Engineer: What is the target?

Analyst: A DUF2187 domain-containing protein, or possibly one domain of it. The site lies mostly on its strands and neighboring loops.

Engineer: The target sequence is MSEENREEKKKKFGFYHRKGEKIKVVFKDGKAVTGTLLWVPPYEVIIETEDGKELTIFKHAIKYVYVLD

The starting antibody Fv is VH: QVQLVQSGAEVKKPGASVKVSCKASGYTFDPFDLSWVRQAPGQGIEWMGWIDTDADDTNYAQKVQGRVTMTTDRSTSTAYMDLRSLRSDDTAVYYCAREGIVVYVGDKVYYYRDVWGQGTTVTVSS VL: DVVMTQSPLSLPVTLGQPASISCRSSQSLQNSFGINYLNWFQQRPGQSPRRLIYKASNRDSGVPDRFSGSGSGTDFTLKISRVEAEDVGFYYCMQSLSDSYTFGGGTKVEIK

This is the structural model for those sequences.
Amino acid sequence: MSEENREEKKKKFGFYHRKGEKIKVVFKDGKAVTGTLLWVPPYEVIIETEDGKELTIFKHAIKYVYVLD
Amino acid sequence: QVQLVQSGAEVKKPGASVKVSCKASGYTFDPFDLSWVRQAPGQGIEWMGWIDTDADDTNYAQKVQGRVTMTTDRSTSTAYMDLRSLRSDDTAVYYCAREGIVVYVGDKVYYYRDVWGQGTTVTVSS
Amino acid sequence: DVVMTQSPLSLPVTLGQPASISCRSSQSLQNSFGINYLNWFQQRPGQSPRRLIYKASNRDSGVPDRFSGSGSGTDFTLKISRVEAEDVGFYYCMQSLSDSYTFGGGTKVEIK
Repeated sequence: MSEENREEKKKKFGFYHRKGEKIKVVFKDGKAVTGTLLWVPPYEVIIETEDGKELTIFKHAIKYVYVLD
Repeated sequence: QVQLVQSGAEVKKPGASVKVSCKASGYTFDPFDLSWVRQAPGQGIEWMGWIDTDADDTNYAQKVQGRVTMTTDRSTSTAYMDLRSLRSDDTAVYYCAREGIVVYVGDKVYYYRDVWGQGTTVTVSS
Repeated sequence: DVVMTQSPLSLPVTLGQPASISCRSSQSLQNSFGINYLNWFQQRPGQSPRRLIYKASNRDSGVPDRFSGSGSGTDFTLKISRVEAEDVGFYYCMQSLSDSYTFGGGTKVEIK
């Protein structure tokens, strides 16, 4: 990541407090998927894609998550 | 310094094509979506499309669908917008823009602002 | 496409006085979780645009607190509590609820 505009803070609840927001999930293999964050159970992230599909994503596969503004 | 630097002004004839480049520097290219917009002389801003730099997915505005192609070259951190079959009403200043995002990496959070290129004037005249 | 309508088109203001710009969308910009995907951009004369407000009411970093956004659904307002000389330029709302973004027609703010 670039050093620009970087802000660091300890997460209190991670990104799961962002329910309803558009997010992009980047996997450890470099692939990505975008959707609306629906729910963050203990081991999964559940999103709804723009075409209405619900995806269950296992957290261990995730490299990082972007929240789209 | 974070910036997007666009290619220089272009003068074209109707029916020709133009390819505008947008080179990113001072930040990591991959996590950010890029939008292209244009602004005709004395007019407002018109969105043309965005490209997802991670997936190379694109979405184009209906008005330019079929005439525009947006691409990236990750090795040079450069985005391109190719507009074909130019008409006089394509005369505008063209901007690329990096969208703002919030990134979660493990337990850390990073905030990034939108960043805009300086603009590229494209003039289409007989 | 979502149509974005701004008013007024031109807004002459006296320095130090408040300014208010309206933006109305043809469809609700609120998603099922209550988040409004409405953005405000500023374009100073001769410059590239920059975002001021995202998600209807959140100021971007570096934006003075005299700028505030409000509204929900189809009706949104950008307010400048005390206009300064550097605030001259054009202001645009933009919806990002759909993947096909659309801008309002713009509002010119100028000092009278």

Analyst: Structures and outcomes here are all computed, with nothing measured. Numbering is sequential along each chain. Antibody residues are marked heavy or light, and the rest are the target's.

Engineer: Round one is heavy D52L/G100R/Y104F. What happens?

Analyst: It is predicted to bind better and becomes the incumbent. In CDR-H2, heavy L52 trades a salt bridge with K24 for packing on Y66. In CDR-H3, heavy F104 loses the hydrogen bond to R18 but still rests on G14, F15 and V67 and pairs with the V65 backbone. Heavy R100 only grazes D69. No single edit can take the credit.

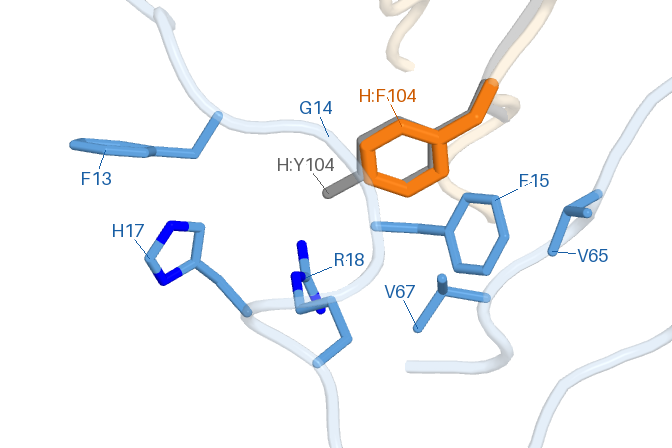
Heavy Y104F near F15, R18 and V67, with the old side chain gray, the new orange and target residues blue. The close-ups each come from a single predicted structure, whose polar contacts are dashed; some don't hold up in repeat predictions, and the text doesn't count them.

Engineer: What about heavy D56S/I101G?

Analyst: The pair outperforms in silico and is carried forward. Heavy 56 gives up faint contacts with G30 and K31, heavy 101 stops packing on Y66, and heavy D57 settles against A32. Glycine may let CDR-H3 adjust, but the contacts don't clearly explain the gain.

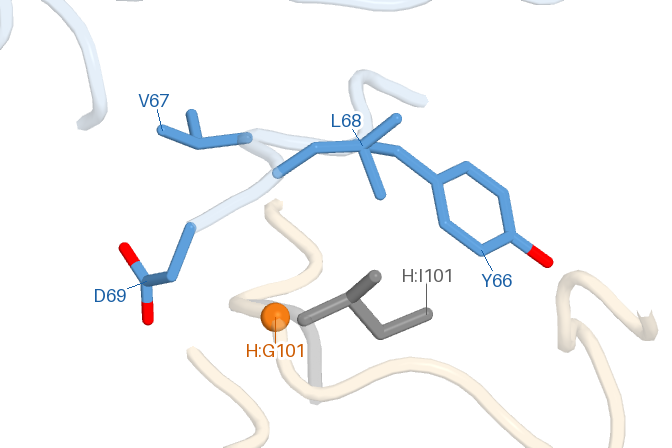
Heavy I101G beside Y66, V67 and D69.

Engineer: And heavy R100N with light Y37H?

Analyst: The predicted effect is negative, so the incumbent stays. Heavy R100 by now forms a salt bridge with D69, which neutral asparagine cannot. In CDR-L1, the shorter light H37 loses tyrosine's packing on K22 and hydrogen bond to its backbone. Either loss could matter.

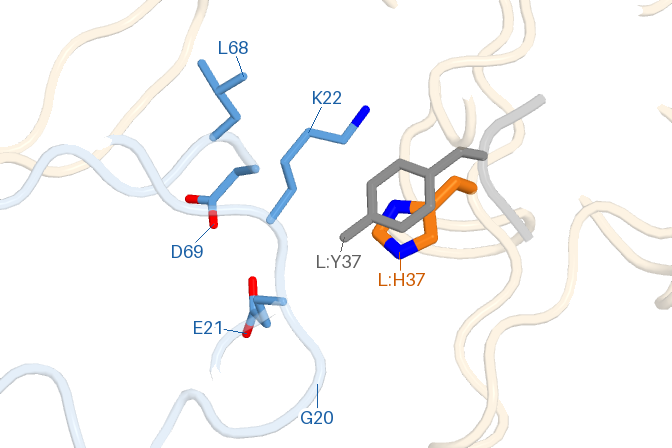
Light Y37H beside G20, E21 and K22.

Engineer: How does heavy G106D/D107N/R113Q fare?

Analyst: It is predicted to bind far worse and is dropped. No reliable pose emerges. In the incumbent, heavy R113 pairs with E3 and E4, while heavy G106 and D107 make little contact. Replacing glycine might strain CDR-H3, though that is conjecture.

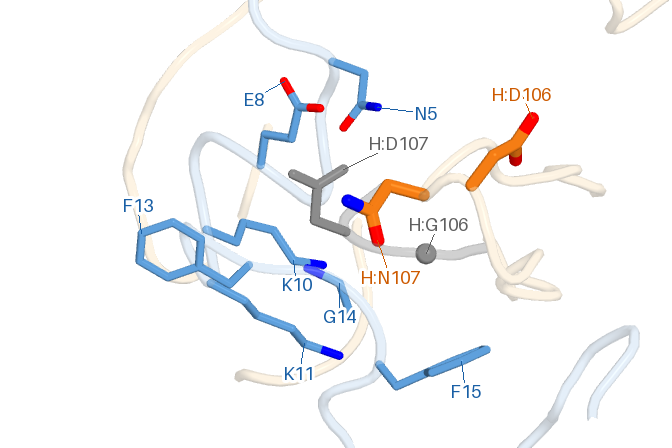
Heavy G106D/D107N near K10, K11 and F13.

Engineer: Next is heavy F104P with light Y101G.

Analyst: This underperforms badly in silico, with no dependable pose, and is discarded. Proline lacks both the ring that covers F15 and V67 and a backbone NH, so it may disrupt the pairing with V65. Light Y101 only brushes K22 and L68, but its share is unresolved.

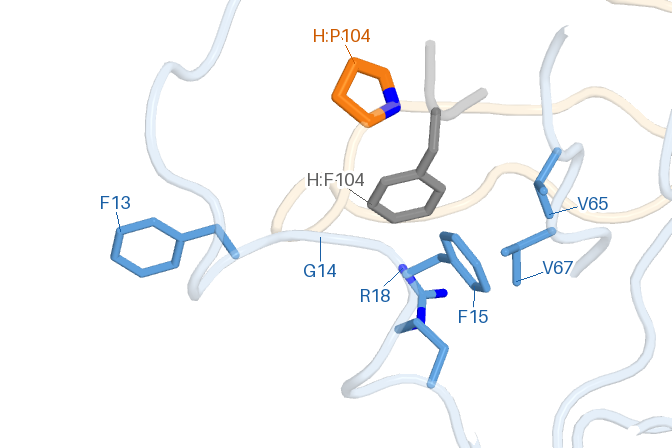
Heavy F104P, laid onto the earlier pose, near F15, V65 and V67.

Engineer: What comes of heavy T28R with light F33M?

Analyst: The predicted effect is neutral, and the incumbent holds. Heavy 28 loses fleeting contact with M1 and S2. Light F33 lies across K19, G20, T36 and L38, whereas methionine packs only on G20. New contacts, including light S32 with E48, may compensate.

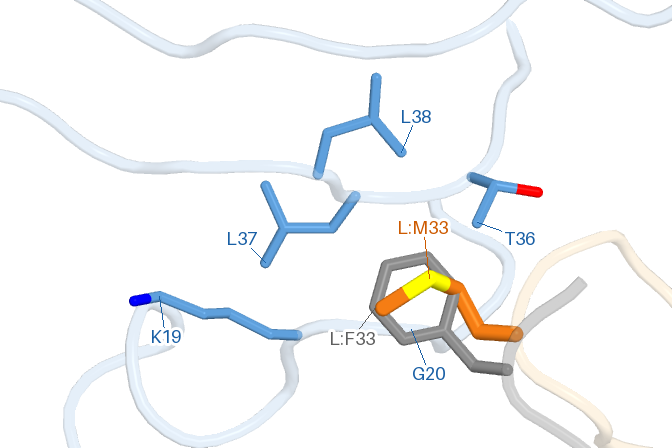
Light F33M beside K19, G20, T36 and L38.

Engineer: And heavy T28G with light Y101S?

Analyst: Predicted binding is about the same, so neither is kept. Both original residues sit at the fringe of the interface, and their smaller replacements make no lasting contact, so there is apparently little to lose.

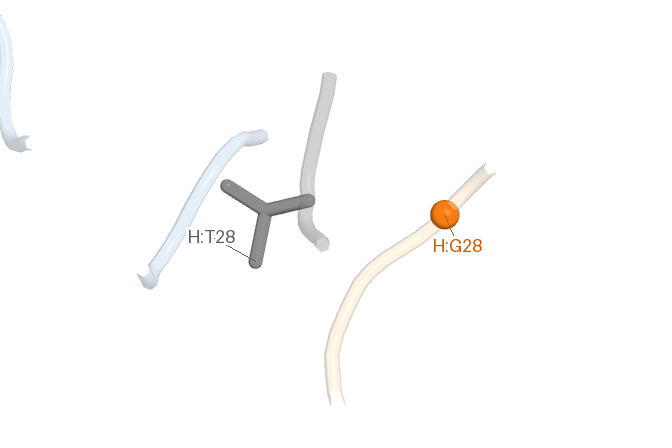
Heavy T28G, with the old binder laid onto the new pose and no target residue near enough to draw.

Engineer: What does heavy L52I/V115K do?

Analyst: It ties the incumbent in silico and is set aside. Heavy L52 at this stage packs on K24 and V26, and isoleucine retains K24, suggesting either hydrophobic shape serves. Heavy 115 loses only a glancing contact with E4.

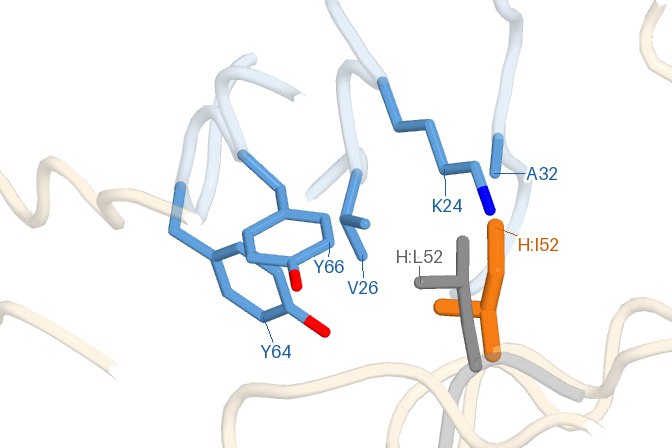
Heavy L52I near K24 and V26.

Engineer: Now heavy F104R with light S98Y.

Analyst: The pair is predicted to destabilize the complex severely and is rejected. The pose is too uncertain to read. Arginine would put a charge against nonpolar F15 and V67, close to R18. In CDR-L3, bulky tyrosine could disturb light S98's hydrogen bonds to E50 and the K22 backbone.

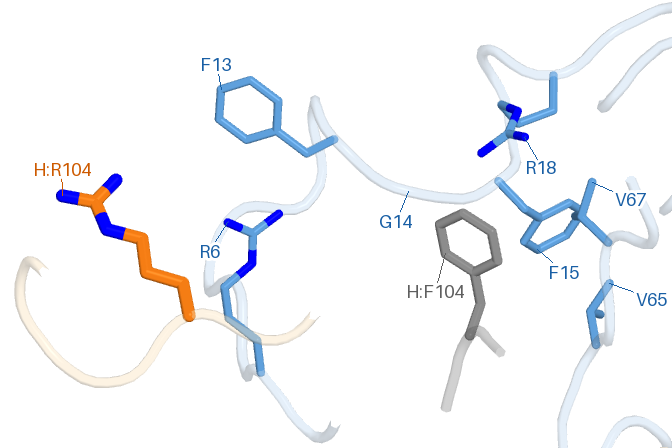
Heavy F104R, laid onto the earlier pose, near F15, R18 and V67.

Engineer: How about heavy D33A/R113Q?

Analyst: The predicted effect is positive, making this the incumbent. In CDR-H1, heavy A33 still packs on Y66 but gives up the salt bridge to K24, which heavy D57 takes over. Removing a charge beside an aromatic ring may help. Heavy Q113 lets go of E3 and E4, so those salt bridges look dispensable, and R113Q alone is unlikely to explain round four.

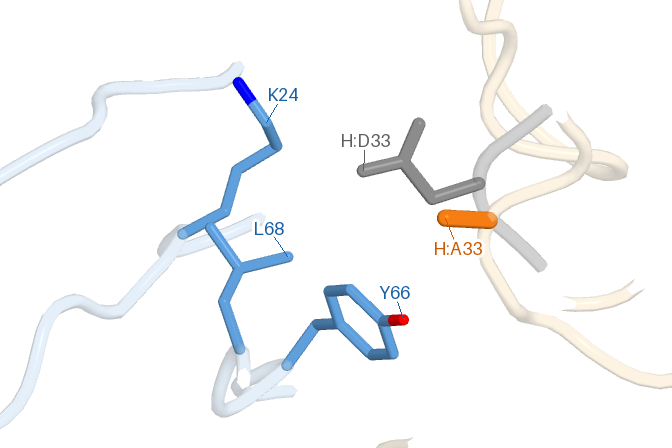
Heavy D33A beside K24 and Y66.

Engineer: What follows from heavy L52D/V109I?

Analyst: It is predicted to bind worse and is not adopted. Heavy D52 swaps packing on K24 for a hydrogen bond to Y64, while heavy D54 loses its own bond to Y64. Heavy I109 merely skims F13. Together with rounds one and eight, this suggests heavy 52 prefers a hydrophobic side chain.

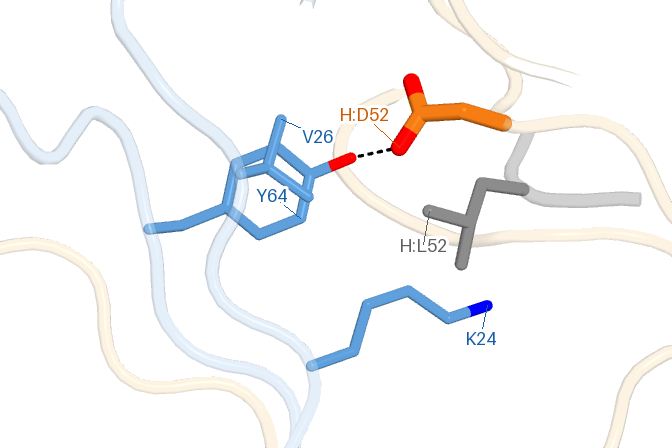
Heavy L52D near K24, V26 and Y64.

Engineer: And heavy P31D/D54W?

Analyst: It underperforms by a wide margin in silico, leaving the incumbent in place. Heavy 31 loses its packing on Y64. Heavy W54 packs on V26, K63 and Y64 and bonds to the F27 backbone, but forfeits the K63 salt bridge and Y64 hydrogen bond. Heavy D57's bridge to K24 also goes. Added bulk seems a poor substitute for those pairings.

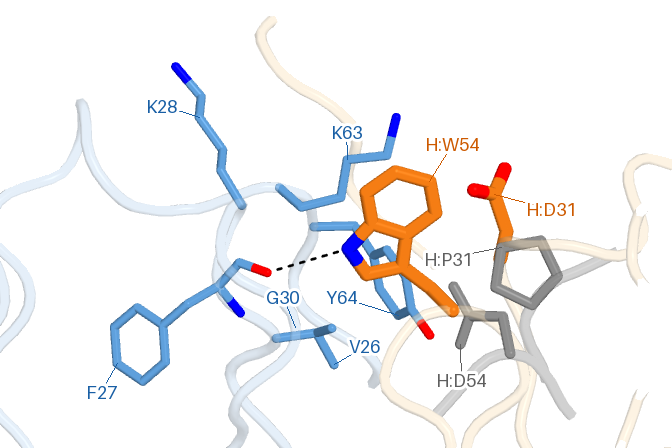
Heavy P31D/D54W near V26, K63 and Y64.

Engineer: What about heavy R100T/F104Q with light Y37W?

Analyst: The predicted effect is strongly negative, and none is kept. Heavy T100 cannot form the D69 salt bridge, and light K55 loses its own. Heavy Q104 keeps the V65 backbone pairing and contact with F15, but stops packing on G14, R18 and V67. Light W37 packs more broadly yet lacks the bond to the K22 backbone.

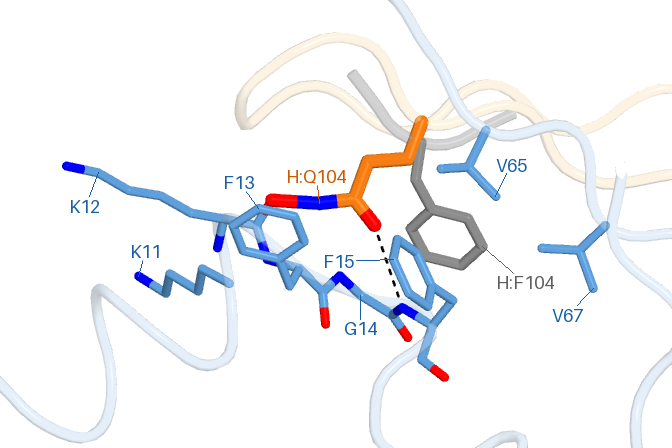
Heavy F104Q near G14, F15, V65 and V67.

Engineer: Then light K55Y/S96Q?

Analyst: It is predicted to bind much worse, without a trustworthy pose, so the incumbent remains. In CDR-L2, light K55 bridges E21 and D69, which likely outweighs its proximity to positive R18, and tyrosine removes that charge. Light S96 bonds to K22 through its backbone, where glutamine might crowd the fit.

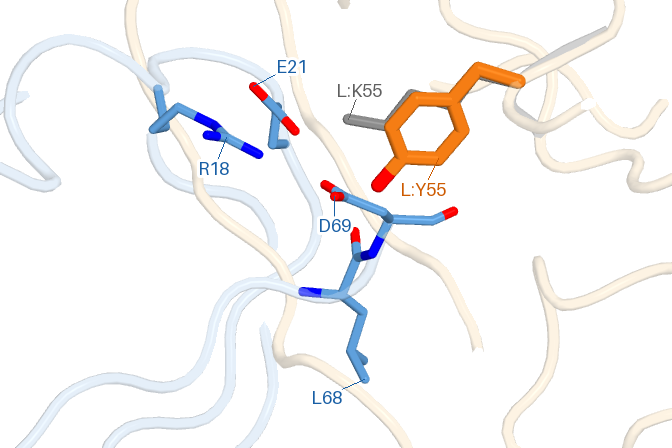
Light K55Y, laid onto the earlier pose, near R18, E21 and D69.

Engineer: And heavy D57V/G101Y?

Analyst: It is predicted to destabilize the complex and is dropped. Heavy V57 packs on K31 and A32 but loses the K24 salt bridge. Heavy Y101 gains packing on Y66 and L68 as heavy A33 loses Y66, hinting at crowding.

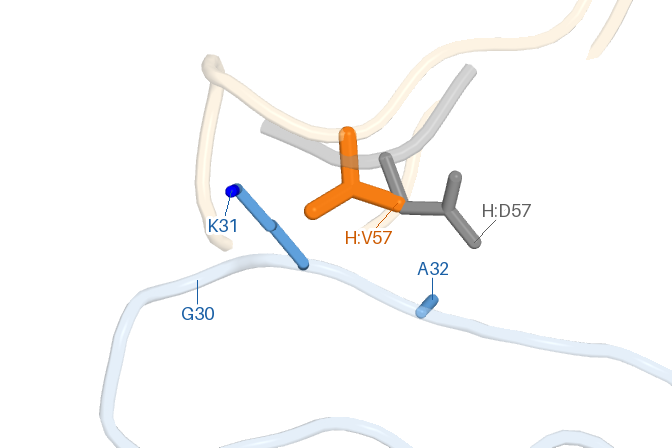
Heavy D57V near G30, K31 and A32, with the old binder laid onto the new pose.

Engineer: Which design is best overall?

Analyst: The round ten design, carrying heavy D33A/D52L/D56S/G100R/I101G/Y104F/R113Q and the original light chain. It is predicted to bind far better than the start, with a confidently modelled interface.

Its sequence is VH: QVQLVQSGAEVKKPGASVKVSCKASGYTFDPFALSWVRQAPGQGIEWMGWILTDASDTNYAQKVQGRVTMTTDRSTSTAYMDLRSLRSDDTAVYYCARERGVVFVGDKVYYYQDVWGQGTTVTVSS VL: DVVMTQSPLSLPVTLGQPASISCRSSQSLQNSFGINYLNWFQQRPGQSPRRLIYKASNRDSGVPDRFSGSGSGTDFTLKISRVEAEDVGFYYCMQSLSDSYTFGGGTKVEIK

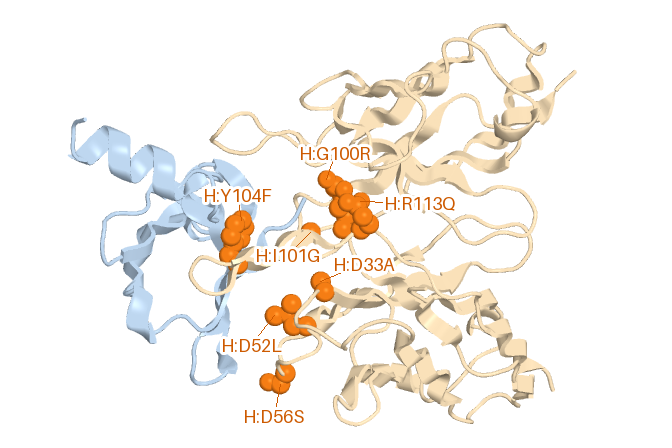
The final complex, with the target pale blue, the binder pale orange and changed side chains as orange spheres.

Engineer: What does this target want from a binder?

Analyst: The predictions favor CDR-H3 pairing its backbone with V65 and V67, with an aromatic ring at heavy 104 over F15. Around K24, Y64 and Y66, they favor proline at heavy 31, alanine at heavy 33, leucine or isoleucine at heavy 52, and glycine at heavy 101. Charges should be matched: heavy D54 to K63, heavy D57 to K24, heavy R100 to D69, and light K55 to E21 and D69. Light Y37 and the CDR-L3 backbone hold K22.

They disfavor proline, arginine or glutamine at heavy 104, an acid at heavy 52, and trading those matched charges for extra packing. Since the edits come in groups, each preference remains an inference.